Editing a helical minibinder against firefly lysozyme

The target was a lysozyme from fireflies of the subfamily Lampyrinae. Its site consisted of several helical segments and the loops beside them, and the binder was a two-helix protein of 72 residues.

Target sequence: MLKHVLLFVLFNLFYTSTLSKKFDIPVSVRCINCICQAATACNSKDGCRGETCGPFGISREYWIQSGRPTVNRLKPDDPESFLKCANDFYCSYFAIQKYMEKNTRDCNGDSKIDCDDFVAIHKLGRENCTQQLPESYAERYDYCQSVISD

Starting binder: NKEAEKIIKEMEELLEKYDKKFEKLEEKEEEAGDDDDDEIEEEYRKLMESKRKQINELFKKLNAVVEEKKKQ

Backbone model:
């Protein structure tokens, strides 16, 4: 068990942080979908809009804070790893979950940690999540919540 | 929306199903000793690829439902 060397451990650390068998999921599946709708209307066309990429509109810095999860057996240092992860729903989903593990906050002061906080943290970052969301972002979020809420 | 709710439930169930599959593979790894590490690592890789592909398909389905509702 402990005989396996640095290479095996490093491989599993990167692979398991991306596609791990178990990880905390602070953000519900419902919320994840509405973050996607808020960010880009869940536009699945590959690419970037400025500094943010993929259907969730994540930046390279966001991806780094998430532990640099990867797809297609890419190494985190591979020049395509960020973009391939950002354009993959599951990889981006995993990145969001890891990001929120570290960055959860009650942004609107209602003493709850819920999707309103996660969408604000996702767009504005932990430190600025008390600020008002851009209008179009908030409108897409609110509409999504109305469609898929209980 | 009942259709969106069904897909979300499917996704939640799929995530739990894979959690259990990974738990079983972890037990197999603990029992196998050092000689089988390459085979078990390949099993982890294949299971993770399967999970990613199935979850990606469910996200696409859920997006389609939300897009359809926007037209109404």

At the start, the binder's first helix lay against target Val29, Arg30 and Ile148. Its second helix ran from target Arg73, past Asp88, Phe89 and Tyr90, to Asn33, Gln37 and Tyr143. All structures and outcomes here were computed, and none was checked by experiment. Each mutant was compared with the parent, meaning the best design up to that point.

1. I55M was predicted to strengthen binding. In the binder's second helix, Ile55 had rested against target Tyr90, and Met55 kept the same partner. The flexible, unbranched methionine may have fitted the ring more comfortably. Elsewhere, binder Arg52 gained contact with target Val71 and binder Val66 with target Ile148, while binder Ile8 lost target Val29. This mutant became the parent.

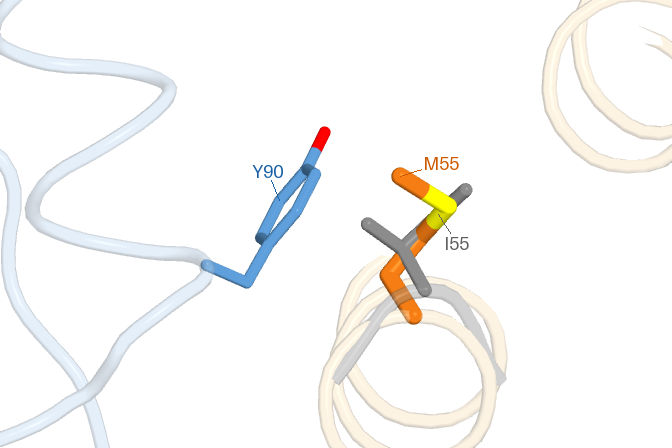
I55M beside target Tyr90, with the old side chain in gray, the new one in orange and the target residue in blue. The close-ups each come from a single predicted structure, whose polar contacts are dashed; the description keeps to bonds found in a majority of the models.

2. E5R with L62F was computed to be favorable. In the first helix, Glu5 had formed a salt bridge with target Arg30; Arg5 instead lay against target Ile148 and hydrogen-bonded to the backbone of that residue and Asp150. In the second helix, Leu62 had touched only target Asn33, whereas the larger Phe62 also reached Cys144 and Ile148. Both edits thus engaged the target's C-terminal segment, though this mutant could not separate their contributions. Both were carried forward.

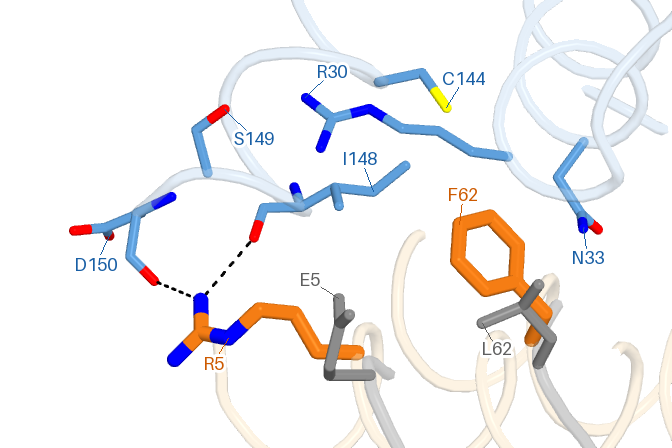
E5R and L62F with target Arg30, Asn33, Cys144, Ile148 and Asp150.

3. I8V with K51E left predicted affinity about the same. The shorter Val8, in the first helix, kept target Arg30 but no longer reached Ile148. In the second helix, Glu51 touched and hydrogen-bonded to target Tyr90, as lysine had. A few other contacts lapsed without evident net cost, and the parent was retained.

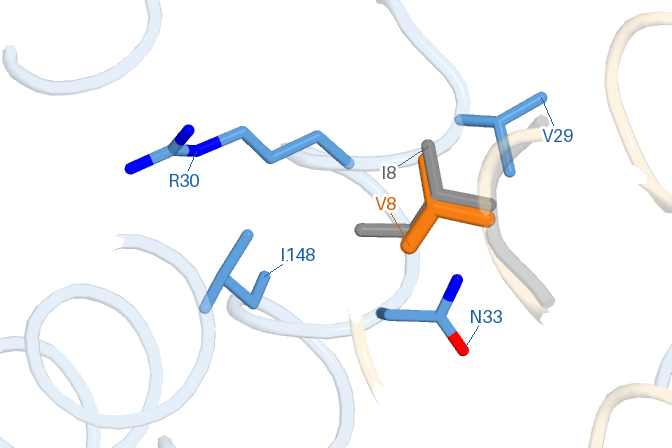
I8V among target Val29, Arg30, Asn33 and Ile148.

4. R45E with M48Y was computed to be neutral. Binder Arg45 had sat near the like-charged target Arg73, and Glu45 turned that pairing into a salt bridge. One turn along the second helix, Met48 had only grazed target Tyr90, while Tyr48 leaned on it and hydrogen-bonded to the backbone of target Thr70. These attractive contacts did not explain the flat result, and neither edit was kept.

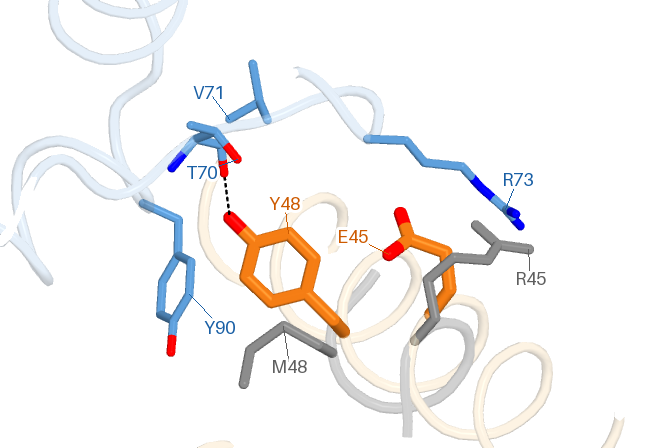
R45E and M48Y with target Thr70, Val71, Arg73 and Tyr90.

5. M11Q with E16A made little difference to predicted binding. In the first helix, Met11 had touched target Val29 and Asn33. Gln11 stayed against the valine and hydrogen-bonded to the asparagine, perhaps an even trade of nonpolar for polar contact. Binder position 16 had no stable partner before or after. The parent stood.

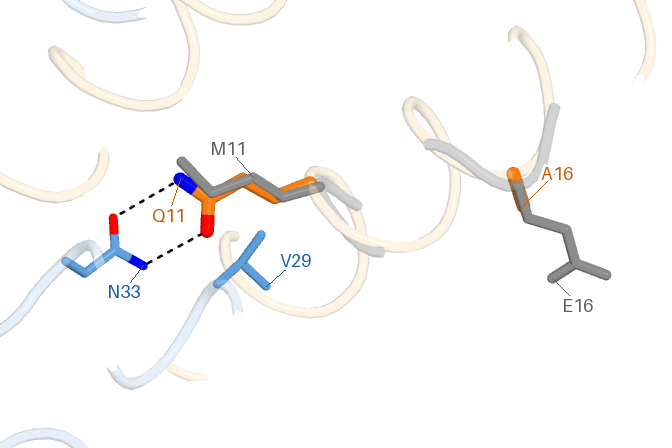
M11Q and E16A, shown with target Val29 and Asn33.

6. I8M with L15Y was predicted to weaken binding. Met8 added target Val29 to the Arg30 and Ile148 contacts that isoleucine had made. Further along the first helix, Leu15 had skimmed target Val29 and Tyr93, whereas Tyr15 met Ile25. Binder Arg5, however, lost its packing against target Ile148. The new side chains may have disturbed the seating of this helix, but neither could be blamed alone. Both were dropped.

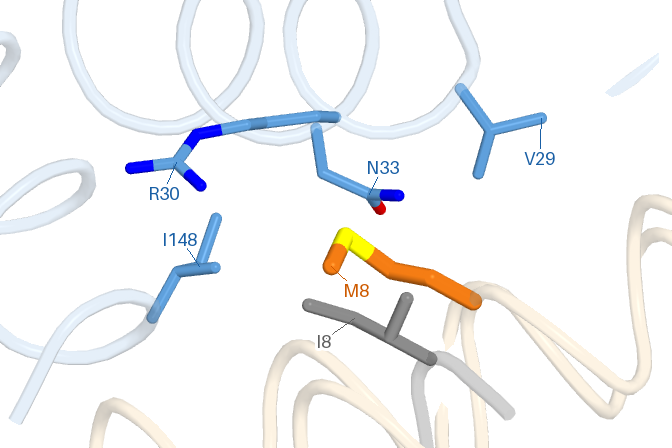
I8M with target Val29, Arg30, Asn33 and Ile148.

7. With M11Q and V66Y, predicted affinity held level. Gln11 again hydrogen-bonded to target Asn33. Late in the second helix, Tyr66 kept valine's contacts with target Gln37 and Tyr143, added Cys144 and Val147, and bonded to the Cys144 backbone. Meanwhile binder Phe62 lost target Cys144, and binder Asn63 lost its hydrogen bond to target Gln37, so the gains may have come at the neighbors' expense. The parent was unchanged.

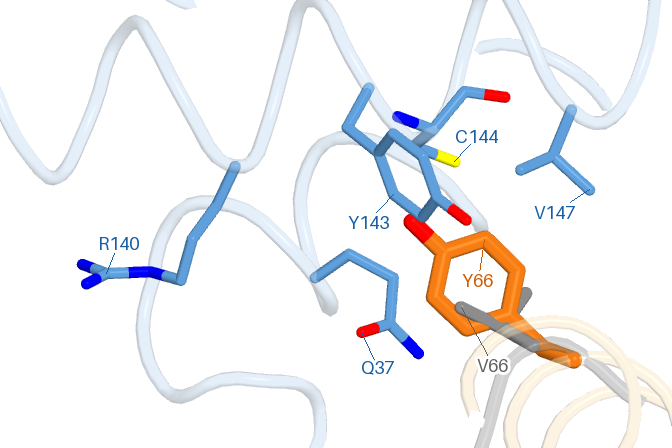
V66Y with target Gln37, Tyr143, Cys144 and Val147.

8. The reversion F62L caused a large decrease in predicted affinity. Leu62 retained target Asn33 but gave up Cys144 and Ile148. Binder Arg5 also lost both its packing and its hydrogen bond with target Ile148, and binder Glu12 lost target Val29. This single edit showed that the parent depended on Phe62, probably because the ring both filled a nonpolar space and helped position the first helix. Phenylalanine stayed.

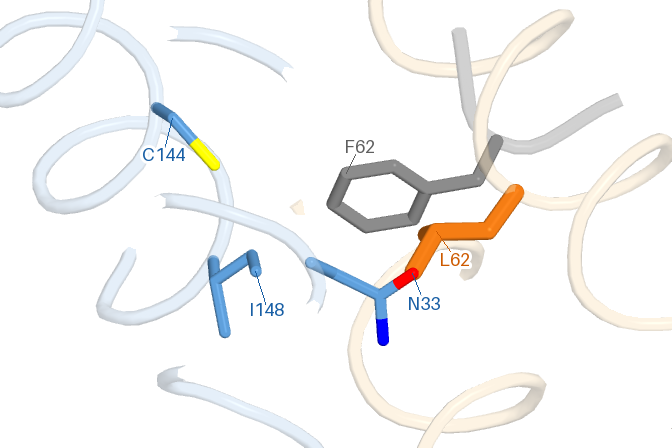
F62L beside target Asn33, Cys144 and Ile148.

9. R45E alone was computed to be neither favorable nor unfavorable. Glu45 again replaced the like-charge pairing with a salt bridge to target Arg73. Water may have screened the charges at this end of the interface, leaving little repulsion to relieve. The edit was not adopted.

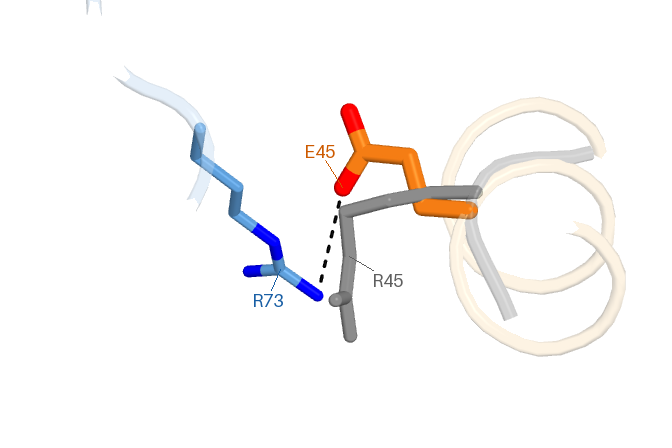
R45E next to target Arg73.

10. K51E with E68A did not appreciably alter predicted binding. Glu51 preserved lysine's hydrogen bond and packing with target Tyr90, and position 68, near the binder's C terminus, had no lasting target contact in either form. Binder Lys60 lost target Phe89 with no apparent penalty. The parent remained.

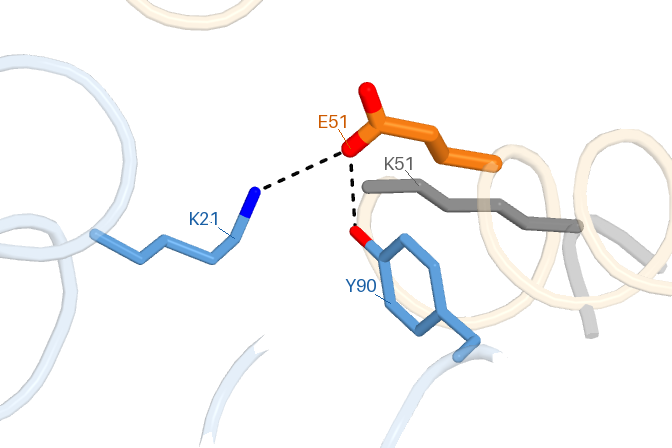
K51E with target Lys21 and Tyr90.

11. Combining M48Y and V66Y was computed to be neutral. Tyr48 bonded to the backbone of target Thr70 and met Tyr90 more fully than methionine had, while Tyr66 reached beyond valine's partners to target Cys144 and Val147. The binder shifted on the target, however, and its Phe62 lost target Cys144 while its Met11 lost target Asn33. Gains and losses may have canceled, and neither edit was kept.

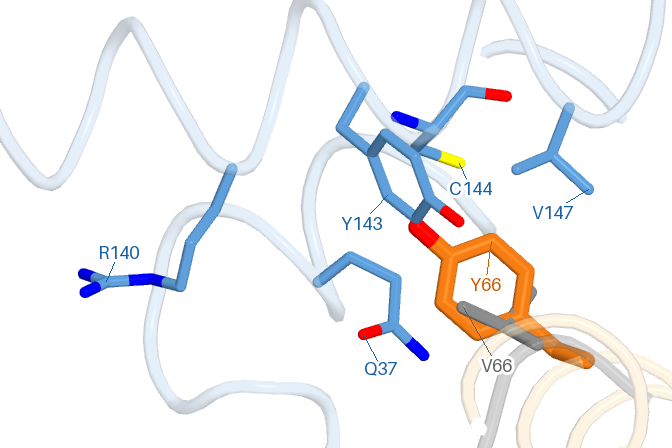
V66Y among target Gln37, Arg140, Tyr143, Cys144 and Val147.

12. For I8V with K46D, predicted affinity was essentially unchanged. Val8 again kept target Arg30 and lost Ile148. In the second helix, Lys46 had lacked a consistent partner, and Asp46 only brushed target Arg73 without forming a salt bridge. The parent was retained.

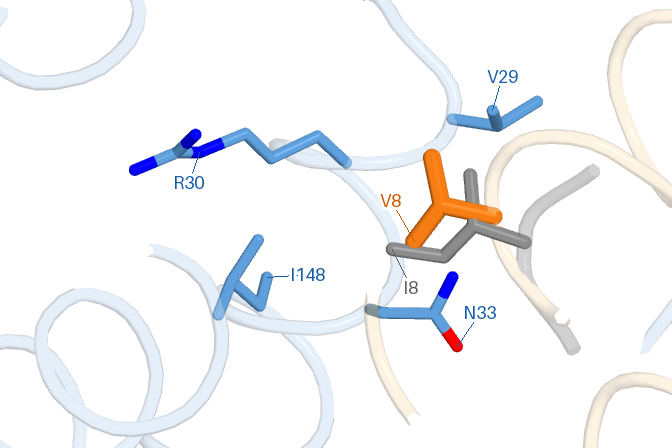
I8V beside target Val29, Arg30, Asn33 and Ile148.

13. A4M with I8V was predicted to bind about as well as the parent. Near the binder's N terminus, Ala4 had scarcely reached target Val147, whereas Met4 settled against Val147 and Ile148. Val8 exchanged target Ile148 for Val29, and binder Val66 lost target Tyr143. Nonpolar contact seemed mainly to have been redistributed, and the mutant was set aside.

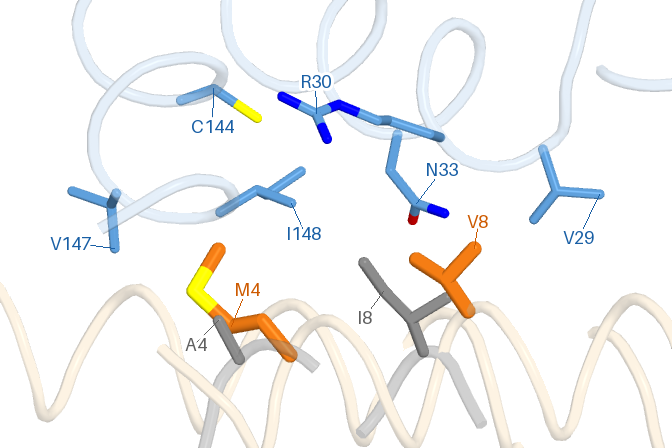
A4M and I8V with target Val29, Arg30, Val147 and Ile148.

14. K51E by itself had no clear effect on predicted binding. Glutamate, like lysine, touched and hydrogen-bonded to target Tyr90, while binder Arg52 lost target Val71. A tyrosine hydroxyl can donate or accept a hydrogen bond, which may explain why either charge served. Lys51 stayed in the parent.

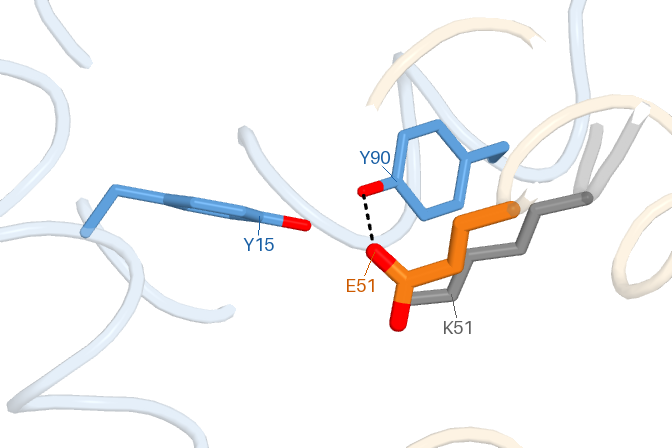
K51E with target Tyr15 and Tyr90.

15. M48Y alone left predicted affinity where it was. Tyr48 replaced methionine's glancing contact with firmer packing against target Tyr90 and a hydrogen bond to the backbone of target Thr70. That bond may merely have repaid the cost of removing water from both partners. The edit was not carried forward.

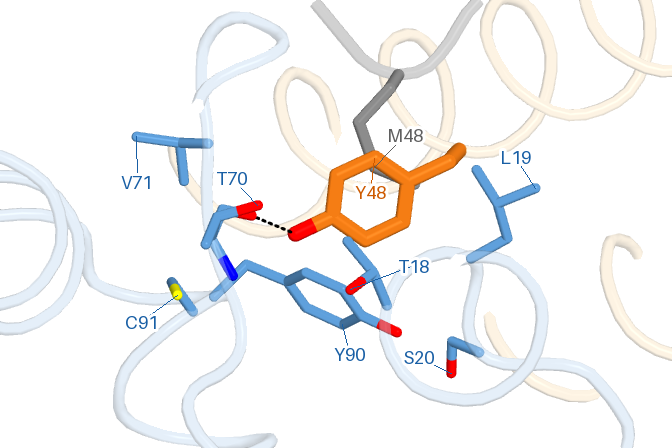
M48Y with target residues including Thr70, Val71 and Tyr90.

16. I8W with E67K was computed to be unfavorable. Despite its size, Trp8 contacted only target Arg30 and lost Ile148, and binder Arg5 lost its packing and hydrogen bond with that same isoleucine. In the second helix, Glu67 had grazed target Gln37 and Ala41, and Lys67 grazed only the latter. Crowding by tryptophan was a plausible cause, although the charge reversal could not be excluded. Both edits were discarded.

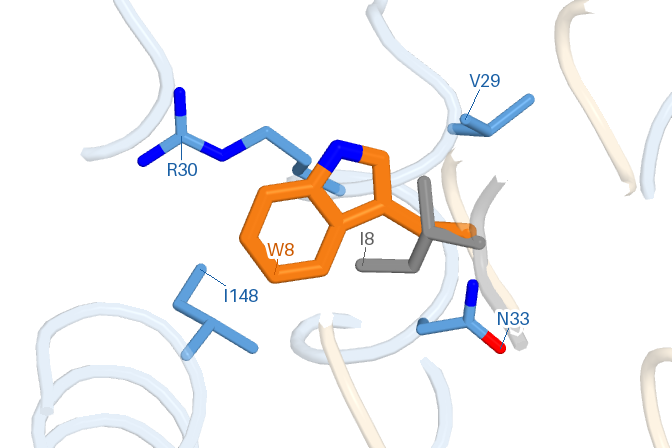
I8W among target Val29, Arg30, Asn33 and Ile148.

17. K46D alone was predicted neither to strengthen nor to weaken binding. Neither lysine nor aspartate held a steady contact with the target, consistent with a position outside the working interface. The parent stood.

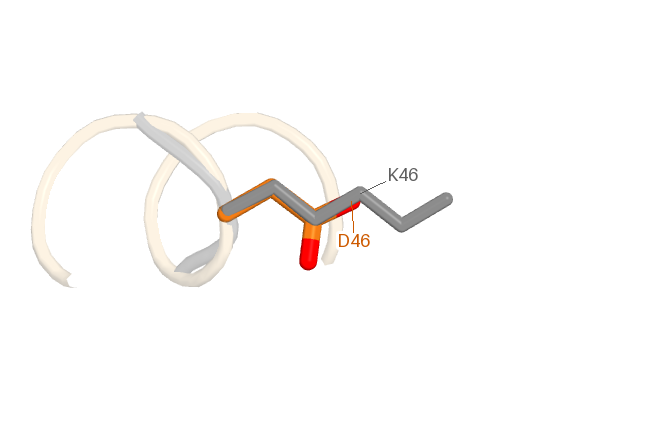
K46D, with the old binder laid onto the new pose and no target residue close enough to draw.

The best design overall was mutant 2, carrying E5R, I55M and L62F. Its predicted binding was far better than that of the starting design, and its interface was modelled with confidence.

Final binder: NKEARKIIKEMEELLEKYDKKFEKLEEKEEEAGDDDDDEIEEEYRKLMESKRKQMNELFKKFNAVVEEKKKQ

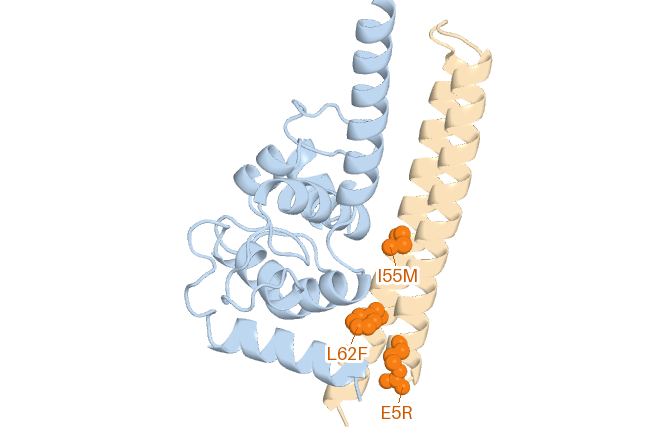
The final complex, with the target in pale blue, the binder in pale orange and the side chains changed from the start as orange spheres.

The predictions most clearly favored a large aromatic side chain at binder position 62, where phenylalanine spanned target Asn33, Cys144 and Ile148. They also favored methionine over isoleucine at 55, against target Tyr90. Arginine at 5 bonded to the target's C-terminal backbone, although its own contribution was never isolated. Several unedited binder residues completed the modelled interface: aromatic Phe59 among target Ile32, Phe89 and Tyr93, Arg52 and Asn56 in polar contact with target Asp88, and Asn63 bonded to target Gln37 and Cys42.

The predictions argued against shrinking binder position 62 to leucine. They also suggested keeping position 8 compact, as isoleucine or valine, since methionine and tryptophan each appeared in an unfavorable pair of edits. Every mutant with lower predicted affinity had lost the packing of binder Arg5 against target Ile148, so that contact appeared worth protecting. Charge reversals at binder positions 45, 46 and 51, and added hydrogen bonds from 11, 48 and 66, were tolerated but brought no predicted gain.